# Reshaping a nanobody against catechol 2,3-dioxygenase

The target was a protein from Pseudomonadota bacteria identified as catechol 2,3-dioxygenase, and the chain used here may be a single domain of it. The site consisted of an exposed loop, mixing leucines with arginines, and the strands beside it.

Target sequence: MFAHVQIGASDLRRMCVFYDRVLVHFGLERAAPLDAAGPAGIIWRVPARRWPQFVIGAPFDGGEATVGHGTQVSFLAAERPVVDAAWRAAMLNGGVDQGQPGLRLRYAPDFYAAYCLDPEGHKLCFVHTREVLG

Starting nanobody: QVQLVESGGRLVQTGGSLRLSCAASGDTSRIEFMGWFRQAPGKEREFVAAISSSGGITYYADSVAGRFTISRDNAKNTVALQMNSLKPEDTAIYYCAAEVPLGGDYVEQYWGQGTQVTVSS

Backbone model:
């Protein structure tokens, strides 16, 4: 489906801490340290798999990272408690609540989701629904 | 605040029919969905059916599709569940639920006290 998703970041160390604590709940782990050979982002992916990737990095043109209004990245949870744990991890590591874990019947009868902003204001969703899993 | 009151649960025979009703009161103008969940002894609460405030969207669990019909009377802020061709597996406490958006992606869910439906062999 997606090969990767990348968002811009200004404080890579702060953002790296946040995403380490959140993305582990989705089986995503940070890849090798930043590559000194060129402008490489910080990458999370499933261990032993190169793709798909979630990537953060400074913009290539040297300008400041910005948040795209109306954008959202959603991570698919294997079960409802994973949604709860990821949201709690986000709250504990500099995220801002945008909707506590619970059902959202607007999208599906079993759409169990939570929403937050990351430390730089990018919107995230953590979601479990059998509609996507099977 | 929203208050939900279920009625209509009782003992019925396999193959029978039953109609449940749920009346909503309080701040009902903000309700986006109303519906029914059920919980059998020793099992998790499971989705049964839901209807949007407009009536244009309905959802049914696979286990009840074609047998149950959800309907809404917006003038009375009531939701009904018509249950036909009842099976012993339909035995459960049936809970009315309402979902109210609070702005952004926040929602609040309200639950009734439940009404017992028992389907005998």

Every structure and binding outcome here came from computation, and nothing was measured. Residues are numbered sequentially along each chain, not by an antibody scheme.

In the starting model, the target's loop from L103 to P109 met all three of the binder's variable loops (CDR1, CDR2 and CDR3), as well as its framework residues F37 and F47. CDR3 also reached the target's strands at D97, Q98, G99, Y115 and K123.

## Trial 1: Y59L and Q109E

With Y59L and Q109E, the binder's predicted hold on the target was weaker than at the start. Y59 in CDR2 had rested against target P109 and hydrogen bonded to the backbone of target L105, while Q109 in CDR3 had bonded to the backbone of target L103. Leucine's side chain cannot hydrogen bond, and glutamate lacks glutamine's donor, so either could have hurt. The variant could not be placed reliably, and both replacements were dropped.

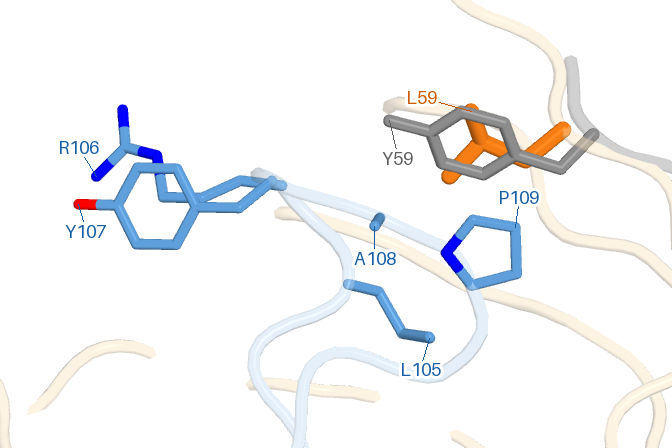
Y59L is shown with target residues L105 to P109, the old side chain in gray, the new one in orange and the target's residues in blue. Only one of the repeated predictions is pictured each time, with dashes for its possible hydrogen bonds; only those that persist from model to model count as bonds in the text.

## Trial 2: F33V and V107S

Replacing F33 with valine and V107 with serine decreased predicted affinity relative to the starting design, which remained the best so far. F33 in CDR1 had lain against target L105 and R106, and V107 in CDR3 against target R104. Smaller side chains probably covered less of the loop, but the variant's pose was too uncertain to confirm this.

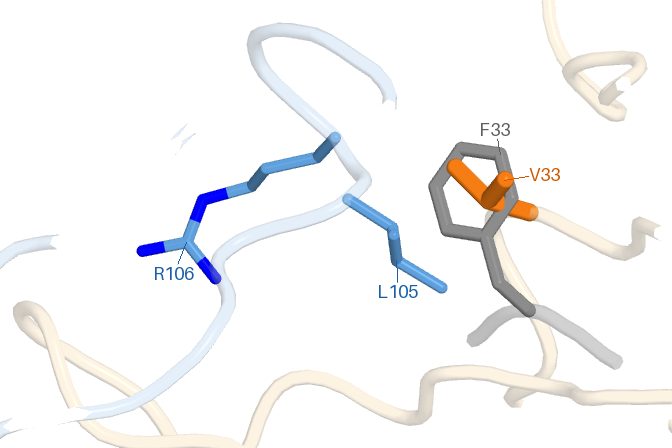
F33V is shown with target L105 and R106.

## Trial 3: E99Q

The modelled grip of the E99Q variant tightened, making it the best design so far. E99 in CDR3 had touched target R104 and L105 and hydrogen bonded to the latter's backbone. Glutamine kept the L105 contacts, left R104 and bonded to the backbone of target L103, while binder Q109 lost its own bond there. An amide can both donate and accept hydrogen bonds, which may have suited this backbone better than a charged carboxylate.

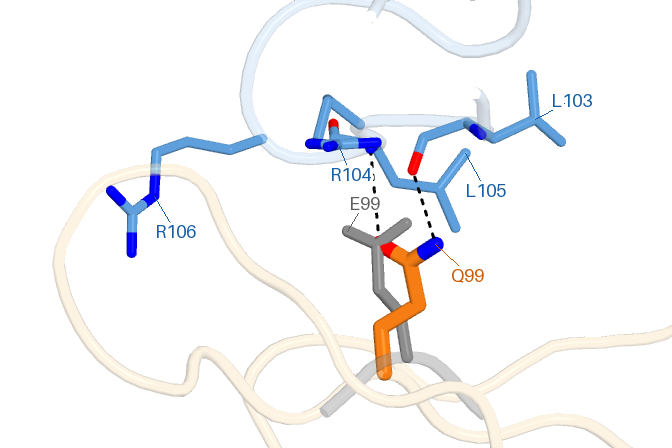
E99Q is shown with target L103, R104, L105 and R106.

## Trial 4: G104Y

In the G104Y variant, the computed hold was weaker than in the best design so far, so glycine stayed. Neither residue at this CDR3 position made lasting contact with the target, so the contacts did not explain the loss. Glycine may have allowed a loop shape that tyrosine disfavored.

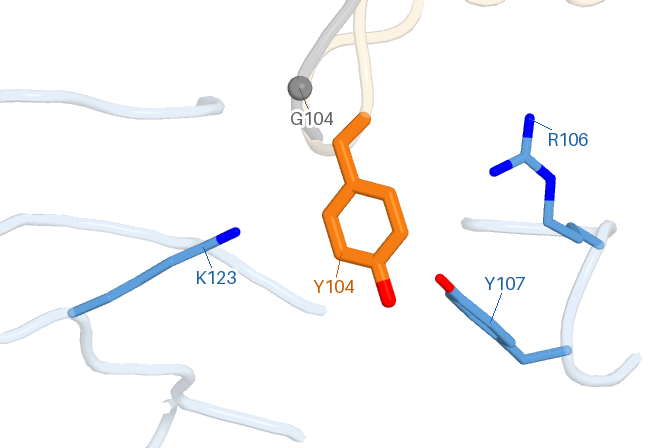
G104Y is shown with target R106, Y107 and K123.

## Trial 5: Y59W and Y106H

Together, Y59W and Y106H increased predicted affinity, and both were carried forward. Like the tyrosine before it, binder W59 bonded to the backbone of target L105 and touched target A108 and P109. In CDR3, H106 still lay along target D97, Q98 and G99 but lacked tyrosine's bond to the D97 backbone.

Elsewhere, binder F47 gained contact with target L105, and binder D105 formed a backbone-to-backbone hydrogen bond with target Q98. This suggested a closer fit, though neither replacement could be credited alone.

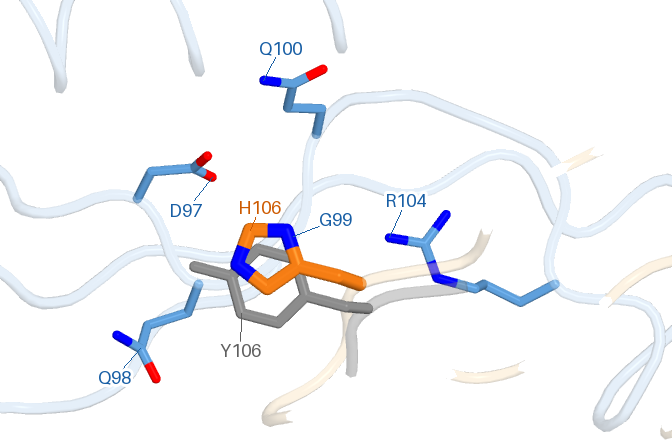
Y106H is shown with target D97 to Q100 and R104.

## Trial 6: S54D

The predicted grip of the S54D variant neither tightened nor loosened appreciably, and serine was retained. Neither side chain at this CDR2 position engaged the target consistently, which may be why the added charge mattered little. Binder F47 lost its contact with target L105 at no evident cost.

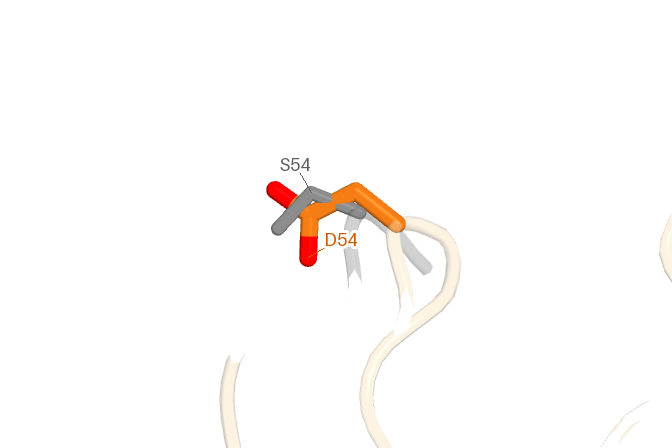
S54D is shown with no target residue close enough to draw.

## Trial 7: E32Y and H106Y

With E32Y and H106Y, the predicted hold was far weaker, and the pair was discarded. E32 in CDR1 had leaned on target R106 and formed a salt bridge with it, while binder H106 had covered target D97 to G99. No dependable pose emerged for the variant. Earlier designs had accommodated tyrosine at binder position 106, so removing the acid was the likelier cause, although it was not tested alone.

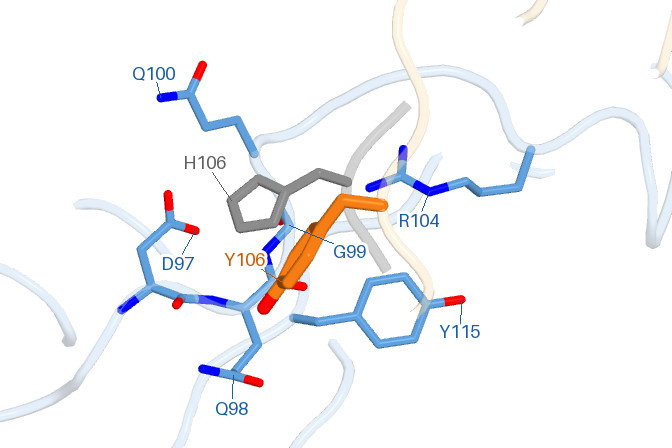
H106Y is laid onto the earlier design's pose, with target D97 to Q100, R104 and Y115.

## Trial 8: F33H

The F33H replacement sharply decreased predicted affinity relative to the best design so far and was not kept. Histidine still touched target L105 and R106, as phenylalanine had. However, binder F47 lost contact with target L105, and binder W59 lost both its bond to that residue's backbone and its contact with target A108. A polar ring beside the leucine may have unsettled the surrounding interface.

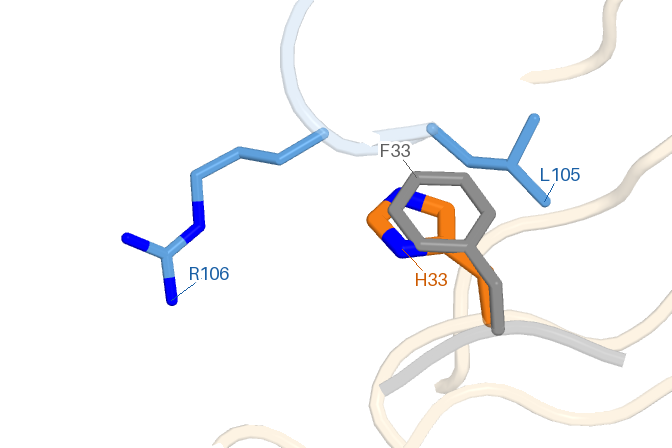
F33H is shown with target L105 and R106.

## Trial 9: Q99M

The modelled grip of the Q99M variant loosened greatly, so glutamine stayed. Binder Q99 had hydrogen bonded to the backbone of target L103 and L105 and nestled against L105. Methionine is similar in length but has no amide, so losing those bonds was a plausible cause. Its own contacts were unknown because the variant had no trustworthy placement.

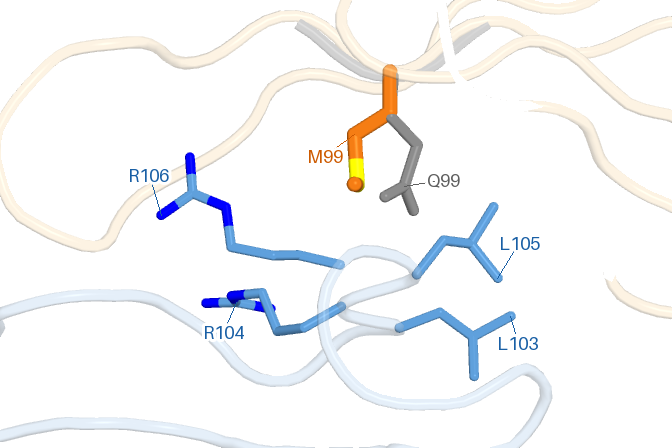
Q99M is laid onto the earlier design's pose, with target L103 to R106.

## Trial 10: F33I

In the F33I variant, the predicted hold was essentially unchanged, and phenylalanine remained. Isoleucine preserved the contacts with target L105 and R106, and binder F37 gained contact with that leucine. An aromatic ring thus seemed unnecessary. Alongside histidine's result, and less directly valine's in trial 2, this suggested a preference for a sufficiently large nonpolar side chain.

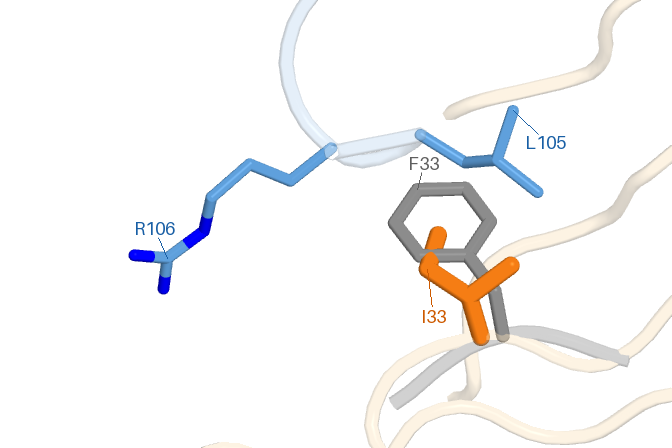
F33I is shown with target L105 and R106.

## Trial 11: W59F and P101K

Combining W59F and P101K decreased computed affinity, and neither was adopted. Binder F59, lacking tryptophan's ring NH, kept contact with target P109 but lost target A108 and the bond to the L105 backbone. In CDR3, P101 had only grazed target R106, whereas lysine brought a positive charge close to that arginine. Lost contacts, repulsion or both could have been responsible.

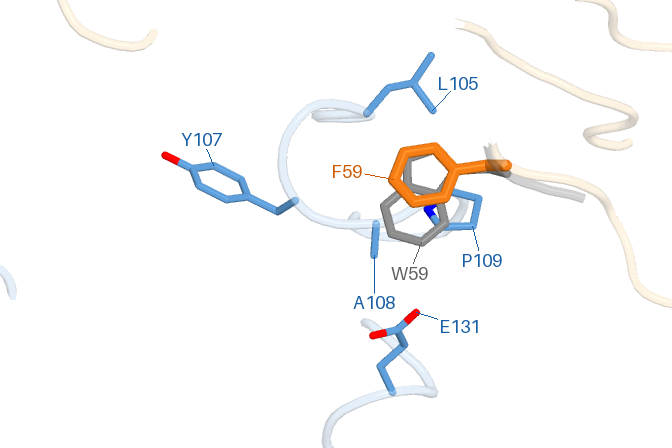
W59F is shown with target L105, Y107, A108, P109 and E131.

## Trial 12: V107Q and Q109W

The predicted grip tightened with V107Q and Q109W, and both joined the best design so far. Binder Q107 kept valine's contact with target R104 and added a hydrogen bond to the backbone of target L103. Binder Q109 had by now no regular partner, whereas tryptophan lay against target L103 and L105, a natural match for its broad ring.

Together these gains apparently outweighed some losses. Binder E32 no longer pressed against target R106, though their salt bridge survived, and binder Q99 gave up its bond to target L103 and its packing against L105.

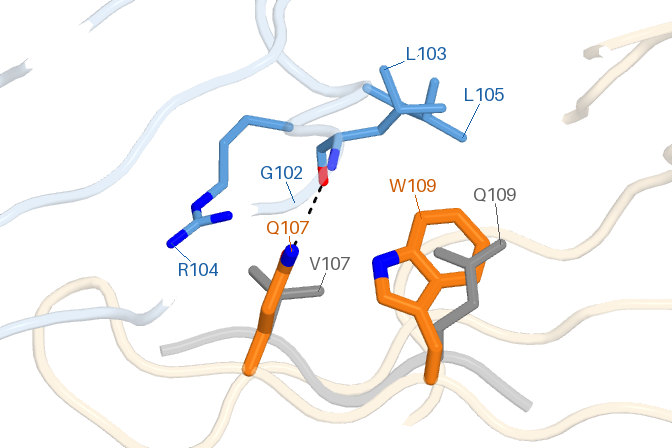
V107Q and Q109W are shown with target G102 to L105.

## Trial 13: E32Q and D105Y

With E32Q and D105Y, the computed hold was far weaker, and both acids were retained. Binder E32 had paired with target R106. D105 in CDR3 had formed a salt bridge with target K123, touched target Y115 and bonded through its own backbone to target R104. Neutralizing the acids probably spoiled the charge match, and tyrosine's bulk may have added to the cost, but the pose was too uncertain to tell.

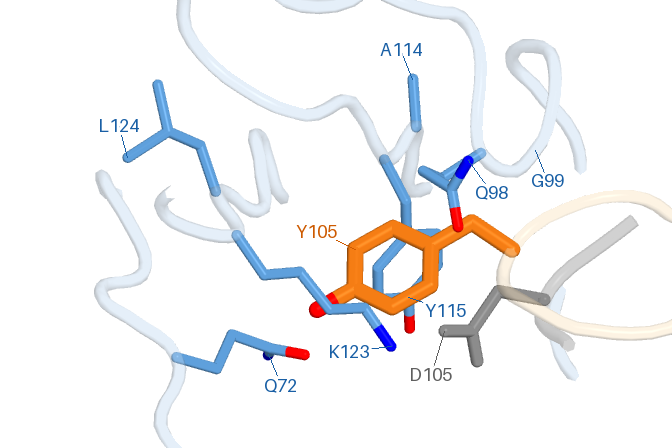
D105Y is laid onto the earlier design's pose, with target residues including Q98, Y115 and K123.

## Trial 14: W109V

The W109V replacement decreased predicted affinity, so tryptophan stayed. Valine made no persistent contact where the larger ring had covered target L103 and L105. Binder Q99 regained its bond to the target's L103 backbone and its packing against L105, but this apparently did not make up for the uncovered leucines.

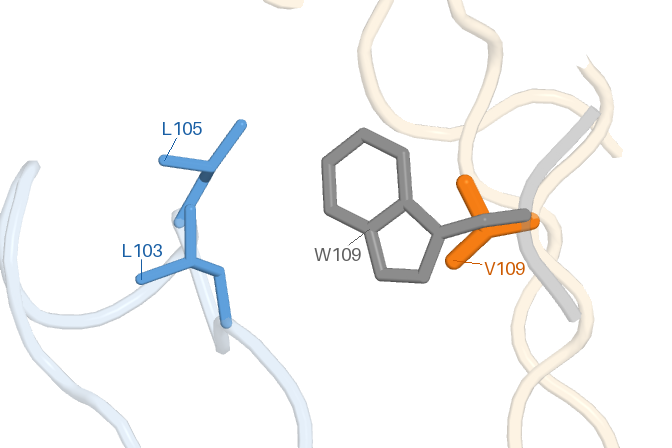
W109V is shown with target L103 and L105.

## Trial 15: D105L

The modelled grip of the D105L variant loosened, and aspartate was kept. Leucine preserved the backbone bond to target R104 and the contact with target Y115 but could not form the salt bridge to target K123. Binder W109 also slipped off target L103. This single replacement suggested that the charge contributed something that nonpolar contact could not supply.

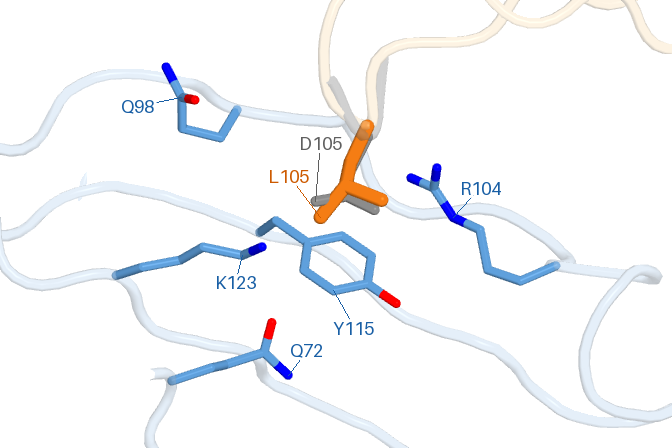
D105L is shown with target Q72, Q98, R104, Y115 and K123.

## Trial 16: W59F and D105T

With W59F and D105T, the predicted hold was far weaker, and neither was carried forward. Binder F59 still touched target L105 and P109 but lost the backbone hydrogen bond and the contact with target A108. Binder T105 kept aspartate's contacts with target R104 and Y115, bonded to the target's Q98 backbone, and met target K123 through packing and a hydrogen bond instead of a salt bridge.

Binder F47, H106 and W109 also lost contact with target P109, G99 and L103, respectively. Threonine's new bonds apparently could not offset the pair's combined losses.

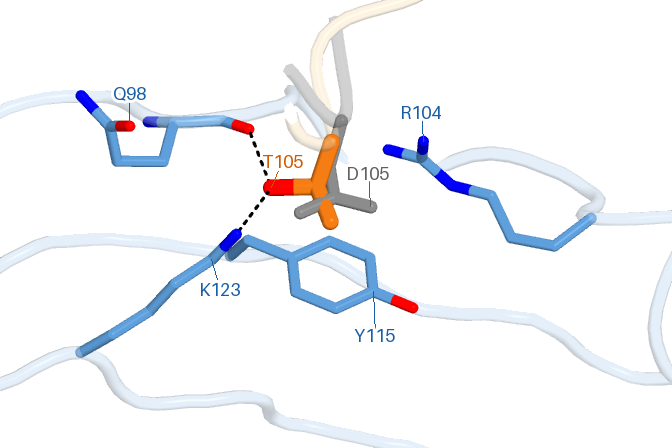
D105T is shown with target Q98, R104, Y115 and K123.

## The final design: Y59W, E99Q, Y106H, V107Q and Q109W

The best design overall came from trial 12. Its predicted binding was far better than the starting nanobody's, and its interface was modelled with moderate confidence.

Final sequence: QVQLVESGGRLVQTGGSLRLSCAASGDTSRIEFMGWFRQAPGKEREFVAAISSSGGITWYADSVAGRFTISRDNAKNTVALQMNSLKPEDTAIYYCAAQVPLGGDHQEWYWGQGTQVTVSS

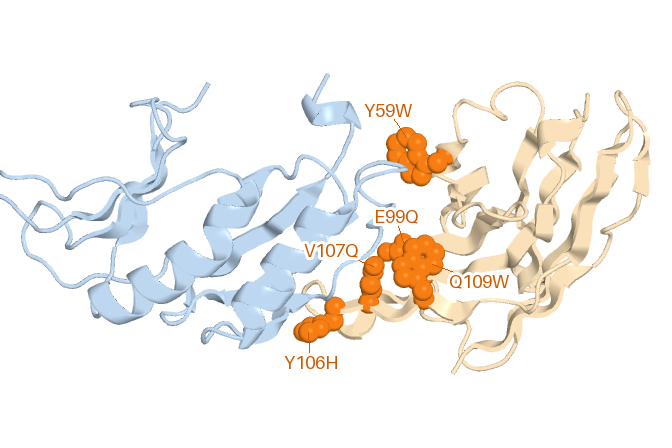
The whole final complex is shown with the target in pale blue, the binder in pale orange and the side chains that differ from the start as orange spheres.

## What this target wants from a binder

The predictions favored nonpolar cover for target L103 and L105: tryptophan at binder position 109, phenylalanine or isoleucine at 33, and support from binder F37, with binder F47 against target P109. They also favored acids at binder positions 32 and 105, facing target R106 and K123, although only 105 was changed alone.

Along the target loop's backbone, they favored hydrogen bond donors, with tryptophan at binder position 59 and glutamine at 107, while histidine at 106 lay along the neighboring strand. Each of these arrived in a pair, so its separate worth remained uncertain. Glutamine at binder position 99 outperformed glutamate and methionine when tested, though it was not among the final design's steady contacts.

The changes to avoid, by these predictions, were those that neutralized the binder's salt-bridging acids, removed the donor at 59 or 99, shrank 109, or put histidine at 33 or tyrosine at 104. A positive charge near target R106 was also suspect.